Editing an antibody Fv against vacuolar proton pump subunit F of Nosema bombycis

Target, vacuolar proton pump subunit F: MPNKTQIGIIGDEDTLNGFMIAGIPHGPNLVQVSPSTHEDDLKTIFSTLVRMKGLSILLVSDFVSKKIKEEIEKHNSKELPFVFVIPSRNEGQKDEE

Starting Fv, with heavy (HC) and light (LC) chains each numbered sequentially: VH: QVQLQESGPGLVAPSQSLSITCTVSGFSLTDYNVNWVRQPPGKGLEWLGMITDSGSTSYNSALKSRLSISKDNSKSQVFLKMNSLHTDDTARYYCARSEDAHFAYWGQGTTLTVSS VL: DIVLTQSPASLSASVGETVTITCRASGNINILLAWYQQKQGKSPQLLVYSATDLADGVPSRFSGSGSGTQYSLKINSLQPEDFGSYYCQHLINRIFTFGGGTKLEIK

In silico complex, binder last:
């Protein structure tokens, strides 16, 4: 079994629930954040997940990616787990314009 | 080999100021964040503050008005200053290097006693 | 501000027993939770980071789990060297917070 077989997710509650309903098990690889989550926390969460053992793909909600765009771009230029930006299930309407 | 070592005055009178130095080796202060943590005798750990690789700081909100953290990258030293000391500030003071969100490397700590 | 409440505050157990220490947050927190062991007179030592990842050199009898507001450290088959104090710690909004600690004593 390869050492990069899991998917990580950084997103809002509805996004994570959608993936769990689709069969992704709940665990530390699924990190719930909100539009009010501080940018520095998002950067730390991101760097933590990209170093997580066994992670091959990291999915990042759109509202998160806007706050950590440089970190994602810098990471994707290397040979670490590949990062994809996904739409928010609710597009973060409550707190973001 | 990553190492951190604290040095301080040992004994200080109330109302005076504390200055403790953390000397690091095996890594550069331009690459890692350094934190201060204290532990009163027989009690738990209390985070005091952090200085980042870029030099920004954050502090325990309850102590922020009395704390200042600075560093000298060329000397590999991090400094903790605390003003207006109370007897409650009696503790062992540690410096620790953080990785993302955890402390893998700690100094041995230095004891401060605040006593008249 | 987020408060971390550890339970129990103290615990007595025998060698060979399995124990669980819990850390409860006053609000929803991220996976940025760590566990430390501290033996009397020594500096804290990292056991677990990112809620579930064992630090290098930590025996596999230690395991971390949890999500949301509830996190646990489990120690299977206690050894004599496992007695001491245990702390959880979290990072949120650039502030590190420690739990109040759990003292694990030999019965």
């Amino acid at each position: 079994m390869p050492n990069k077989t899991q998917i990580g997710i950084i997103g809002d509650e509805d996004t994570l629930n959608g993936f769990m309903i689709a069969g992704i098990p709940h665990g530390p690889n699924l990190v719930q954040v909100s539009p009010s989550t501080h940018e520095d926390d998002l950067k730390t969460i991101f760097s933590t997940l990209v170093r997580m053992k066994g992670l091959s793909i990291l999915l990042v909600s759109d509202f998160v990616s806007k706050k950590i765009k440089e970190e994602i771009e810098k990471h994707n230029s290397k040979e670490l787990p590949f990062v994809f930006v996904i739409p928010s299930r609710n597009e973060g309407q409550k707190d973001e314009e | 080999q990553v190492q951190l070592q604290e040095s301080g005055p040992g004994l200080v009178a109330p109302s005076q100021s504390l200055s403790i130095t953390c000397t690091v080796s095996g890594f550069s202060l331009t690459d890692y964040n350094v934190n201060w943590v204290r532990q009163p005798p027989g009690k738990g750990l209390e985070w005091l503050g952090m200085i980042t690789d870029s030099g920004s700081t954050s502090y325990n909100s309850a102590l922020k008005s009395r704390l200042s953290i600075s560093k000298d990258n060329s000397k590999s030293q991090v400094f903790l200053k605390m003003n207006s000391l109370h007897t409650d500030d009696t503790a062992r003071y540690y410096c620790a290097r953080s990785e993302d969100a955890h402390f893998a490397y700690w100094g041995q700590g230095t004891t401060l006693t605040v006593s008249s | 501000d987020i408060v971390l409440t550890q339970s129990p505050a103290s615990l007595s157990a025998s060698v060979g027993e399995t124990v669980t220490i819990t850390c409860r947050a006053s609000g929803n927190i991220n996976i940025l939770l760590a566990w430390y062991q501290q033996k009397q007179g020594k500096s804290p030592q990292l056991l677990v980071y990112s809620a579930t990842d064992l630090a290098d050199g930590v025996p596999s009898r230690f395991s971390g789990s949890g999500s949301g507001t509830q996190y646990s450290l489990k120690i299977n088959s206690l050894q004599p060297e496992d007695f001491g104090s245990y702390y959880c710690q979290h990072l949120i909004n650039r502030i590190f917070t420690f739990g109040g600690g759990t003292k694990l004593e030999i019965k």

All structures and outcomes here are computational predictions, and none has been confirmed by experiment.

1. With HC H102R, predicted affinity matches that of the starting design. Neither histidine nor arginine at this CDR-H3 position holds a steady contact with the target. LC Arg94 gains packing against target His38 and a backbone hydrogen bond to Asp41, without evident benefit. The edit is not kept.

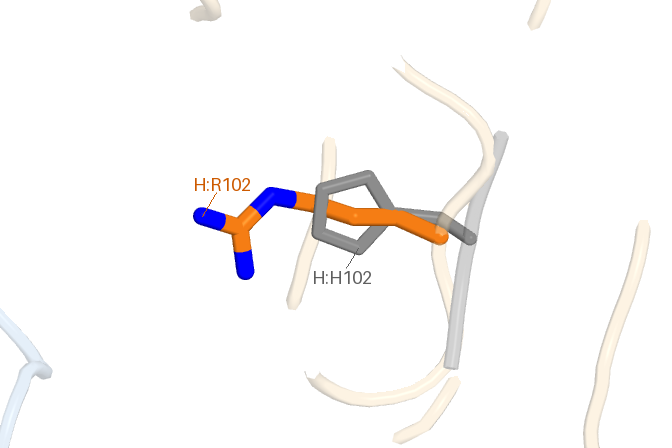
HC H102R, with no target residue near enough to draw; close-ups show old side chains in gray, new ones in orange and target residues in blue. These views use one predicted model apiece and draw its polar contacts as dashes; the description keeps to bonds found in a majority of the models.

2. In the variant combining HC A101M with LC N30M, L32V and R94N, predicted recognition is far poorer, and no reliable pose emerges. Previously, LC Asn30 lay against target Val31, LC Leu32 against Thr44, Ile45 and Thr48, and LC Arg94 formed a salt bridge with Asp40. Shortening the leucine, removing the charge or enlarging HC Ala101 could each contribute. The starting design stands.

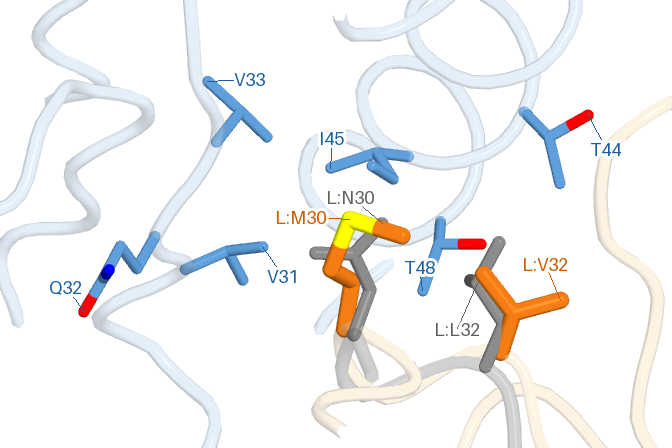
LC N30M and L32V beside target Val31, Gln32, Val33, Thr44, Ile45 and Thr48.

3. When HC A101L is introduced alone, predicted affinity falls sharply and the pose becomes uncertain. This CDR-H3 alanine only grazes target Thr44, which suggests a gap beside the helix too narrow for leucine. The edit is discarded.

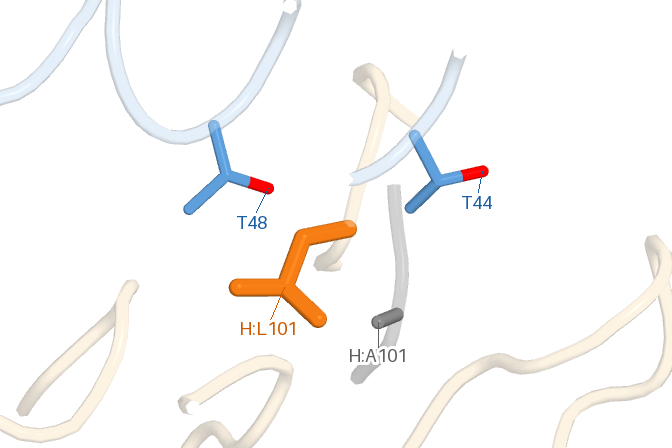
HC A101L beside target Thr44 and Thr48.

4. HC D100R with LC L32G, S50N and T52H renders the binder far less potent in prediction, with no dependable pose. HC Asp100 had hydrogen-bonded to target Ser47 and paired with Arg51, so arginine would set like charges together. Glycine also removes the LC Leu32 side chain from the helix, while the CDR-L2 edits alter residues beside target Pro28. These effects cannot be separated, and none of the edits is kept.

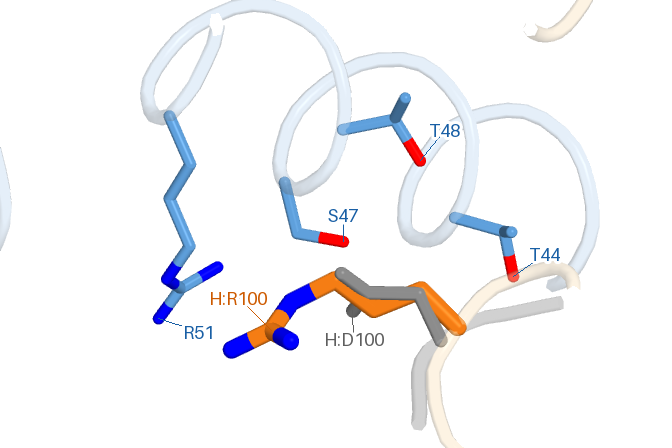
HC D100R beside target Thr44, Ser47, Thr48 and Arg51.

5. With HC A101V and LC S50T, I92N and R94H, predicted affinity is much decreased, and the binder cannot be placed with confidence. LC Ser50 and Ile92 had made only glancing contacts. Likelier causes are added bulk at HC 101 and replacement of the arginine paired with target Asp40 by a mostly neutral histidine. The starting design remains the best design so far.

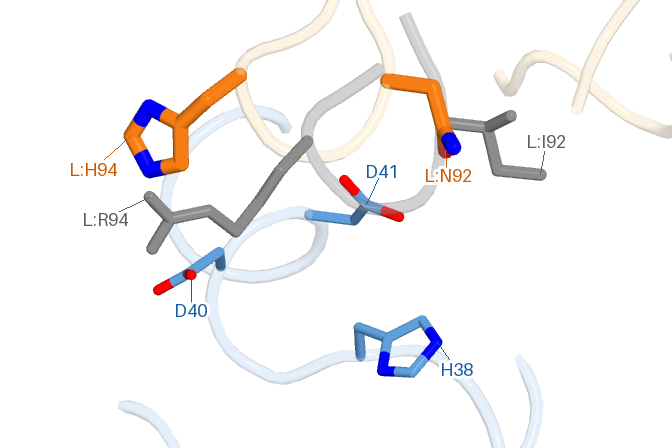
LC R94H and I92N beside target His38, Asp40 and Asp41.

6. In the LC A51V variant, predicted recognition is better. Alanine at this CDR-L2 position had no stable contact, whereas valine reaches target Pro28, whose nonpolar ring suits a small hydrophobic partner. LC Ile31 also gains target Met52, and LC Arg94 gains the His38 and Asp41 contacts seen in design 1. Since those brought no benefit there, the added hydrophobic packing is the likelier explanation. This becomes the best design so far.

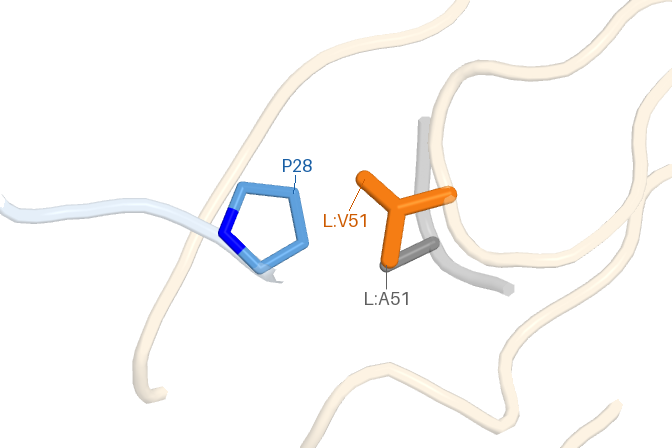
LC A51V beside target Pro28.

7. When LC L32D and L91R are added, predicted affinity drops steeply and no credible pose remains. Both leucines had rested on target Thr44, with Leu32 also covering Ile45 and Thr48. Burying charges against this uncharged stretch of helix is probably costly, and the pair is rejected.

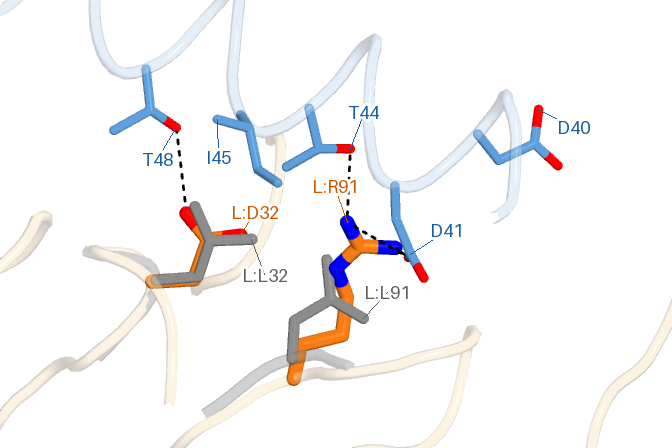
LC L32D and L91R beside target Asp40, Asp41, Thr44, Ile45 and Thr48.

8. LC I31D renders the modelled binder far less potent and leaves its placement unresolved. This CDR-L1 isoleucine had nestled among target Pro28, Val31, Thr48, Leu49 and Met52. A carboxylate in that largely hydrophobic patch would presumably shed water without finding a compensating charge. Isoleucine stays.

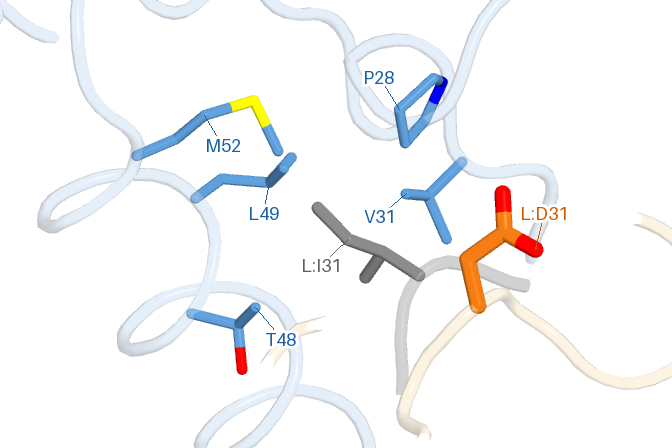
LC I31D beside target Pro28, Val31, Thr48, Leu49 and Met52.

9. With LC L54R, predicted affinity is about level with the best design so far. The CDR-L2 leucine merely brushed target Lys53, whereas the arginine makes a backbone hydrogen bond with it. Meanwhile LC Arg94 trades its His38 and Asp41 contacts for a salt bridge to target Asp40. The changes bring no net advantage, and the edit is left out.

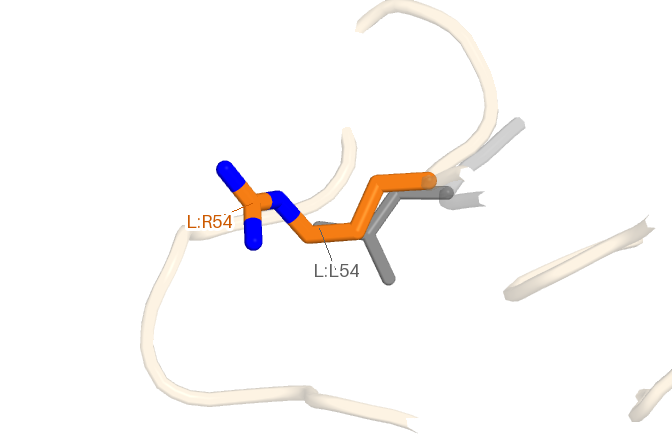
LC L54R, with no target residue near enough to draw.

10. In the variant carrying LC Y49Q and R94Y, predicted recognition is poorer. Framework position 49 loses a faint contact with target Lys53. LC Tyr94 still lies against target Asp40 but lacks the arginine's contacts with His38 and Asp41. Losing a positive charge beside these aspartates may be responsible, although neither edit is tested alone. Neither is kept.

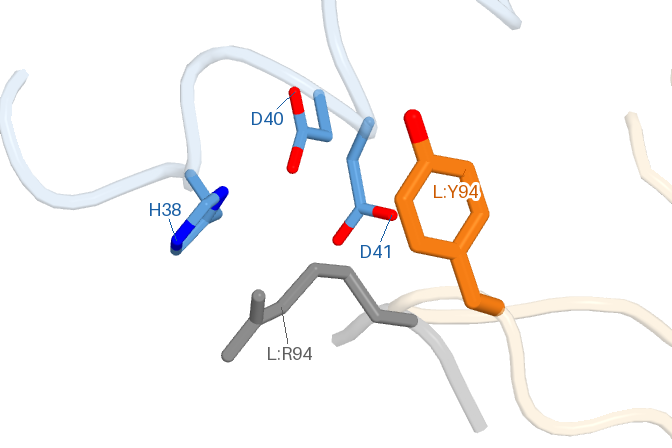
LC R94Y beside target His38, Asp40 and Asp41.

11. When HC F103L and LC N30G are introduced together, predicted affinity falls. HC 103 has no steady target contact with either side chain. Glycine gives up the packing of LC Asn30 on target Val31, and LC Arg94 loses its His38 and Asp41 contacts. These losses may explain the decline in this background, and the pair is set aside.

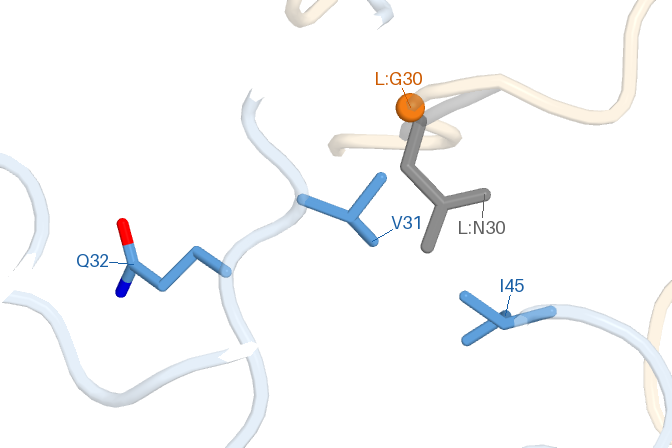
LC N30G beside target Val31, Gln32 and Ile45.

12. LC I92R renders the binder more potent in prediction. Both the old and new CDR-L3 residues only skim target Asp41, so direct contacts do not explain the gain. Longer-range attraction to Asp40 and Asp41 is one possibility. The edit joins A51V in the best design so far.

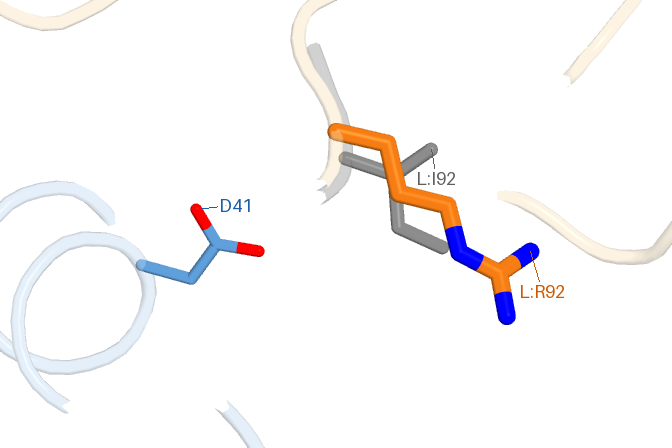
LC I92R beside target Asp41.

13. With LC I31L and N93R, predicted affinity is increased. LC Leu31 keeps to the hydrophobic patch, exchanging target Met52 for Ile45. LC Arg93 preserves the backbone hydrogen bond to target Asp41 and takes over packing on His38 from LC Arg94, while LC Asn30 gains a hydrogen bond to the backbone of target Gln32. Better nonpolar fit, extra positive charge or both may help. Both edits are carried forward.

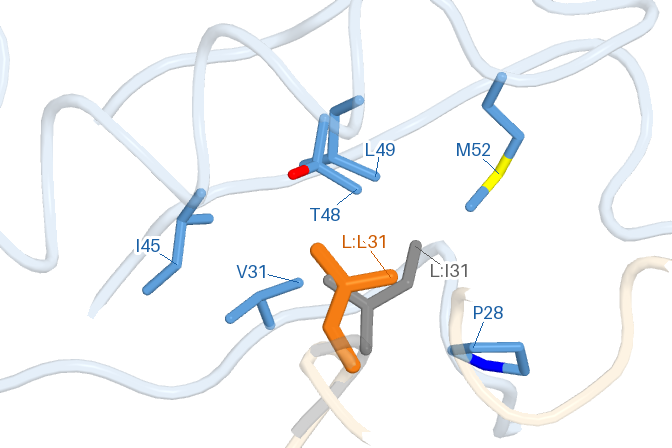
LC I31L beside target Pro28, Val31, Ile45, Thr48, Leu49 and Met52.

14. In the variant combining HC D100G with LC L31I, S50Y and R92T, predicted recognition is far poorer, without a trustworthy pose. Glycine cannot reproduce the hydrogen bond of HC Asp100 to target Ser47 or its salt bridge to Arg51. Tyrosine may crowd target Pro28 and Thr48, and threonine removes the charge at LC 92. Isoleucine at LC 31 was accommodated earlier, making it a less likely cause. The edits are discarded.

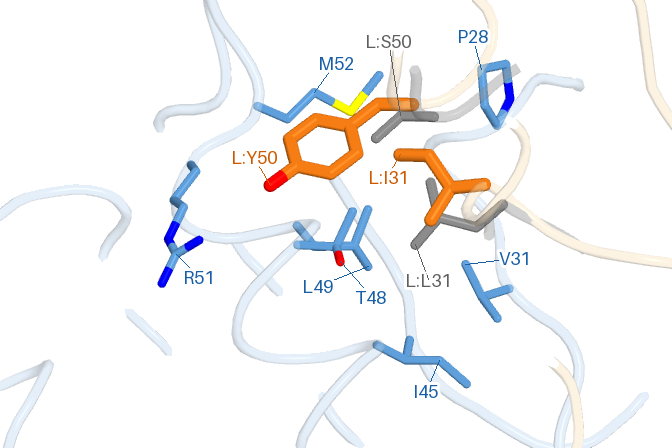
LC L31I and S50Y beside target Pro28, Val31, Ile45, Thr48, Leu49, Arg51 and Met52.

15. When HC F103L and LC N30G, L33F and R94K are introduced, predicted affinity rises. LC Lys94 forms a salt bridge with target Asp40, where the preceding arginine only packed. LC Gly30 gives up target Val31 and Gln32, and neither HC 103 nor LC 33 steadily touches the target before or after. F103L with N30G fared worse in design 11, so the salt bridge, an indirect effect of Phe33 or the changed background may make the difference. All four edits are kept.

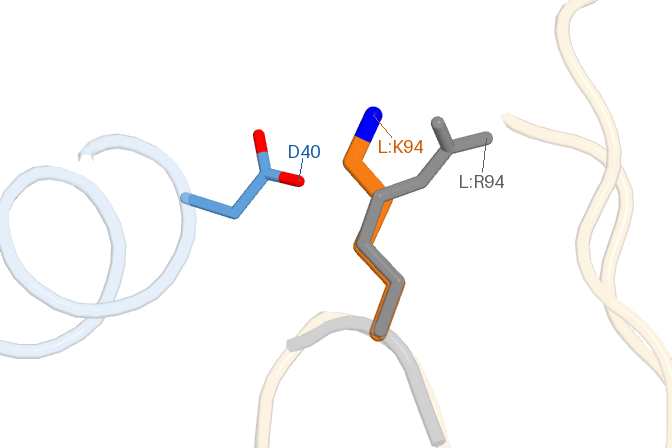
LC R94K beside target Asp40.

Design 15 is the best overall, with a confidently modelled interface and predicted binding far better than at the start. It carries HC F103L and LC N30G, I31L, L33F, A51V, I92R, N93R and R94K.

Final sequence: VH: QVQLQESGPGLVAPSQSLSITCTVSGFSLTDYNVNWVRQPPGKGLEWLGMITDSGSTSYNSALKSRLSISKDNSKSQVFLKMNSLHTDDTARYYCARSEDAHLAYWGQGTTLTVSS VL: DIVLTQSPASLSASVGETVTITCRASGNIGLLFAWYQQKQGKSPQLLVYSVTDLADGVPSRFSGSGSGTQYSLKINSLQPEDFGSYYCQHLRRKIFTFGGGTKLEIK

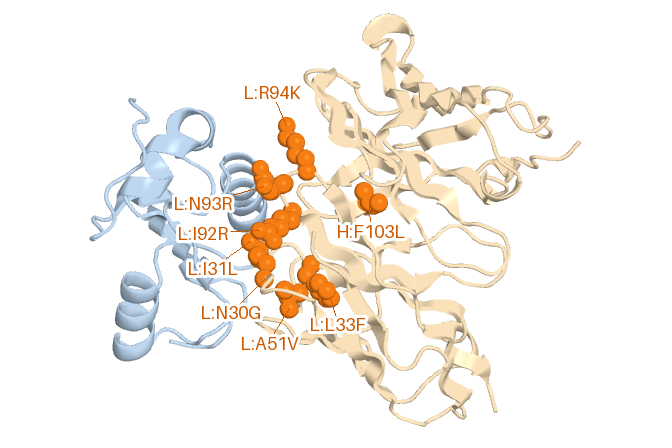
The final complex, with the target in pale blue, the binder in pale orange and side chains that differ from the start as orange spheres.

The predictions favor a hydrophobic center flanked by complementary charges. At the center, LC 31 suits leucine or isoleucine against target Pro28, Val31, Thr48 and Leu49, LC Leu32 covers Thr44 and Ile45, and LC Val51 and Thr52 meet Pro28. On one flank, HC Asp100 engages target Ser47 and Arg51. On the other, basic residues at LC 92 to 94 suit the region around target His38, Asp40 and Asp41, with Arg93 and Lys94 making the main contacts.

The clearest things to avoid, each predicted from a single edit, are an acidic residue at LC 31 and a side chain as bulky as leucine at HC 101. Replacing HC Asp100, shrinking or charging LC Leu32, and removing the positive charge at LC 94 also appear unfavorable, though that evidence comes only from combined edits.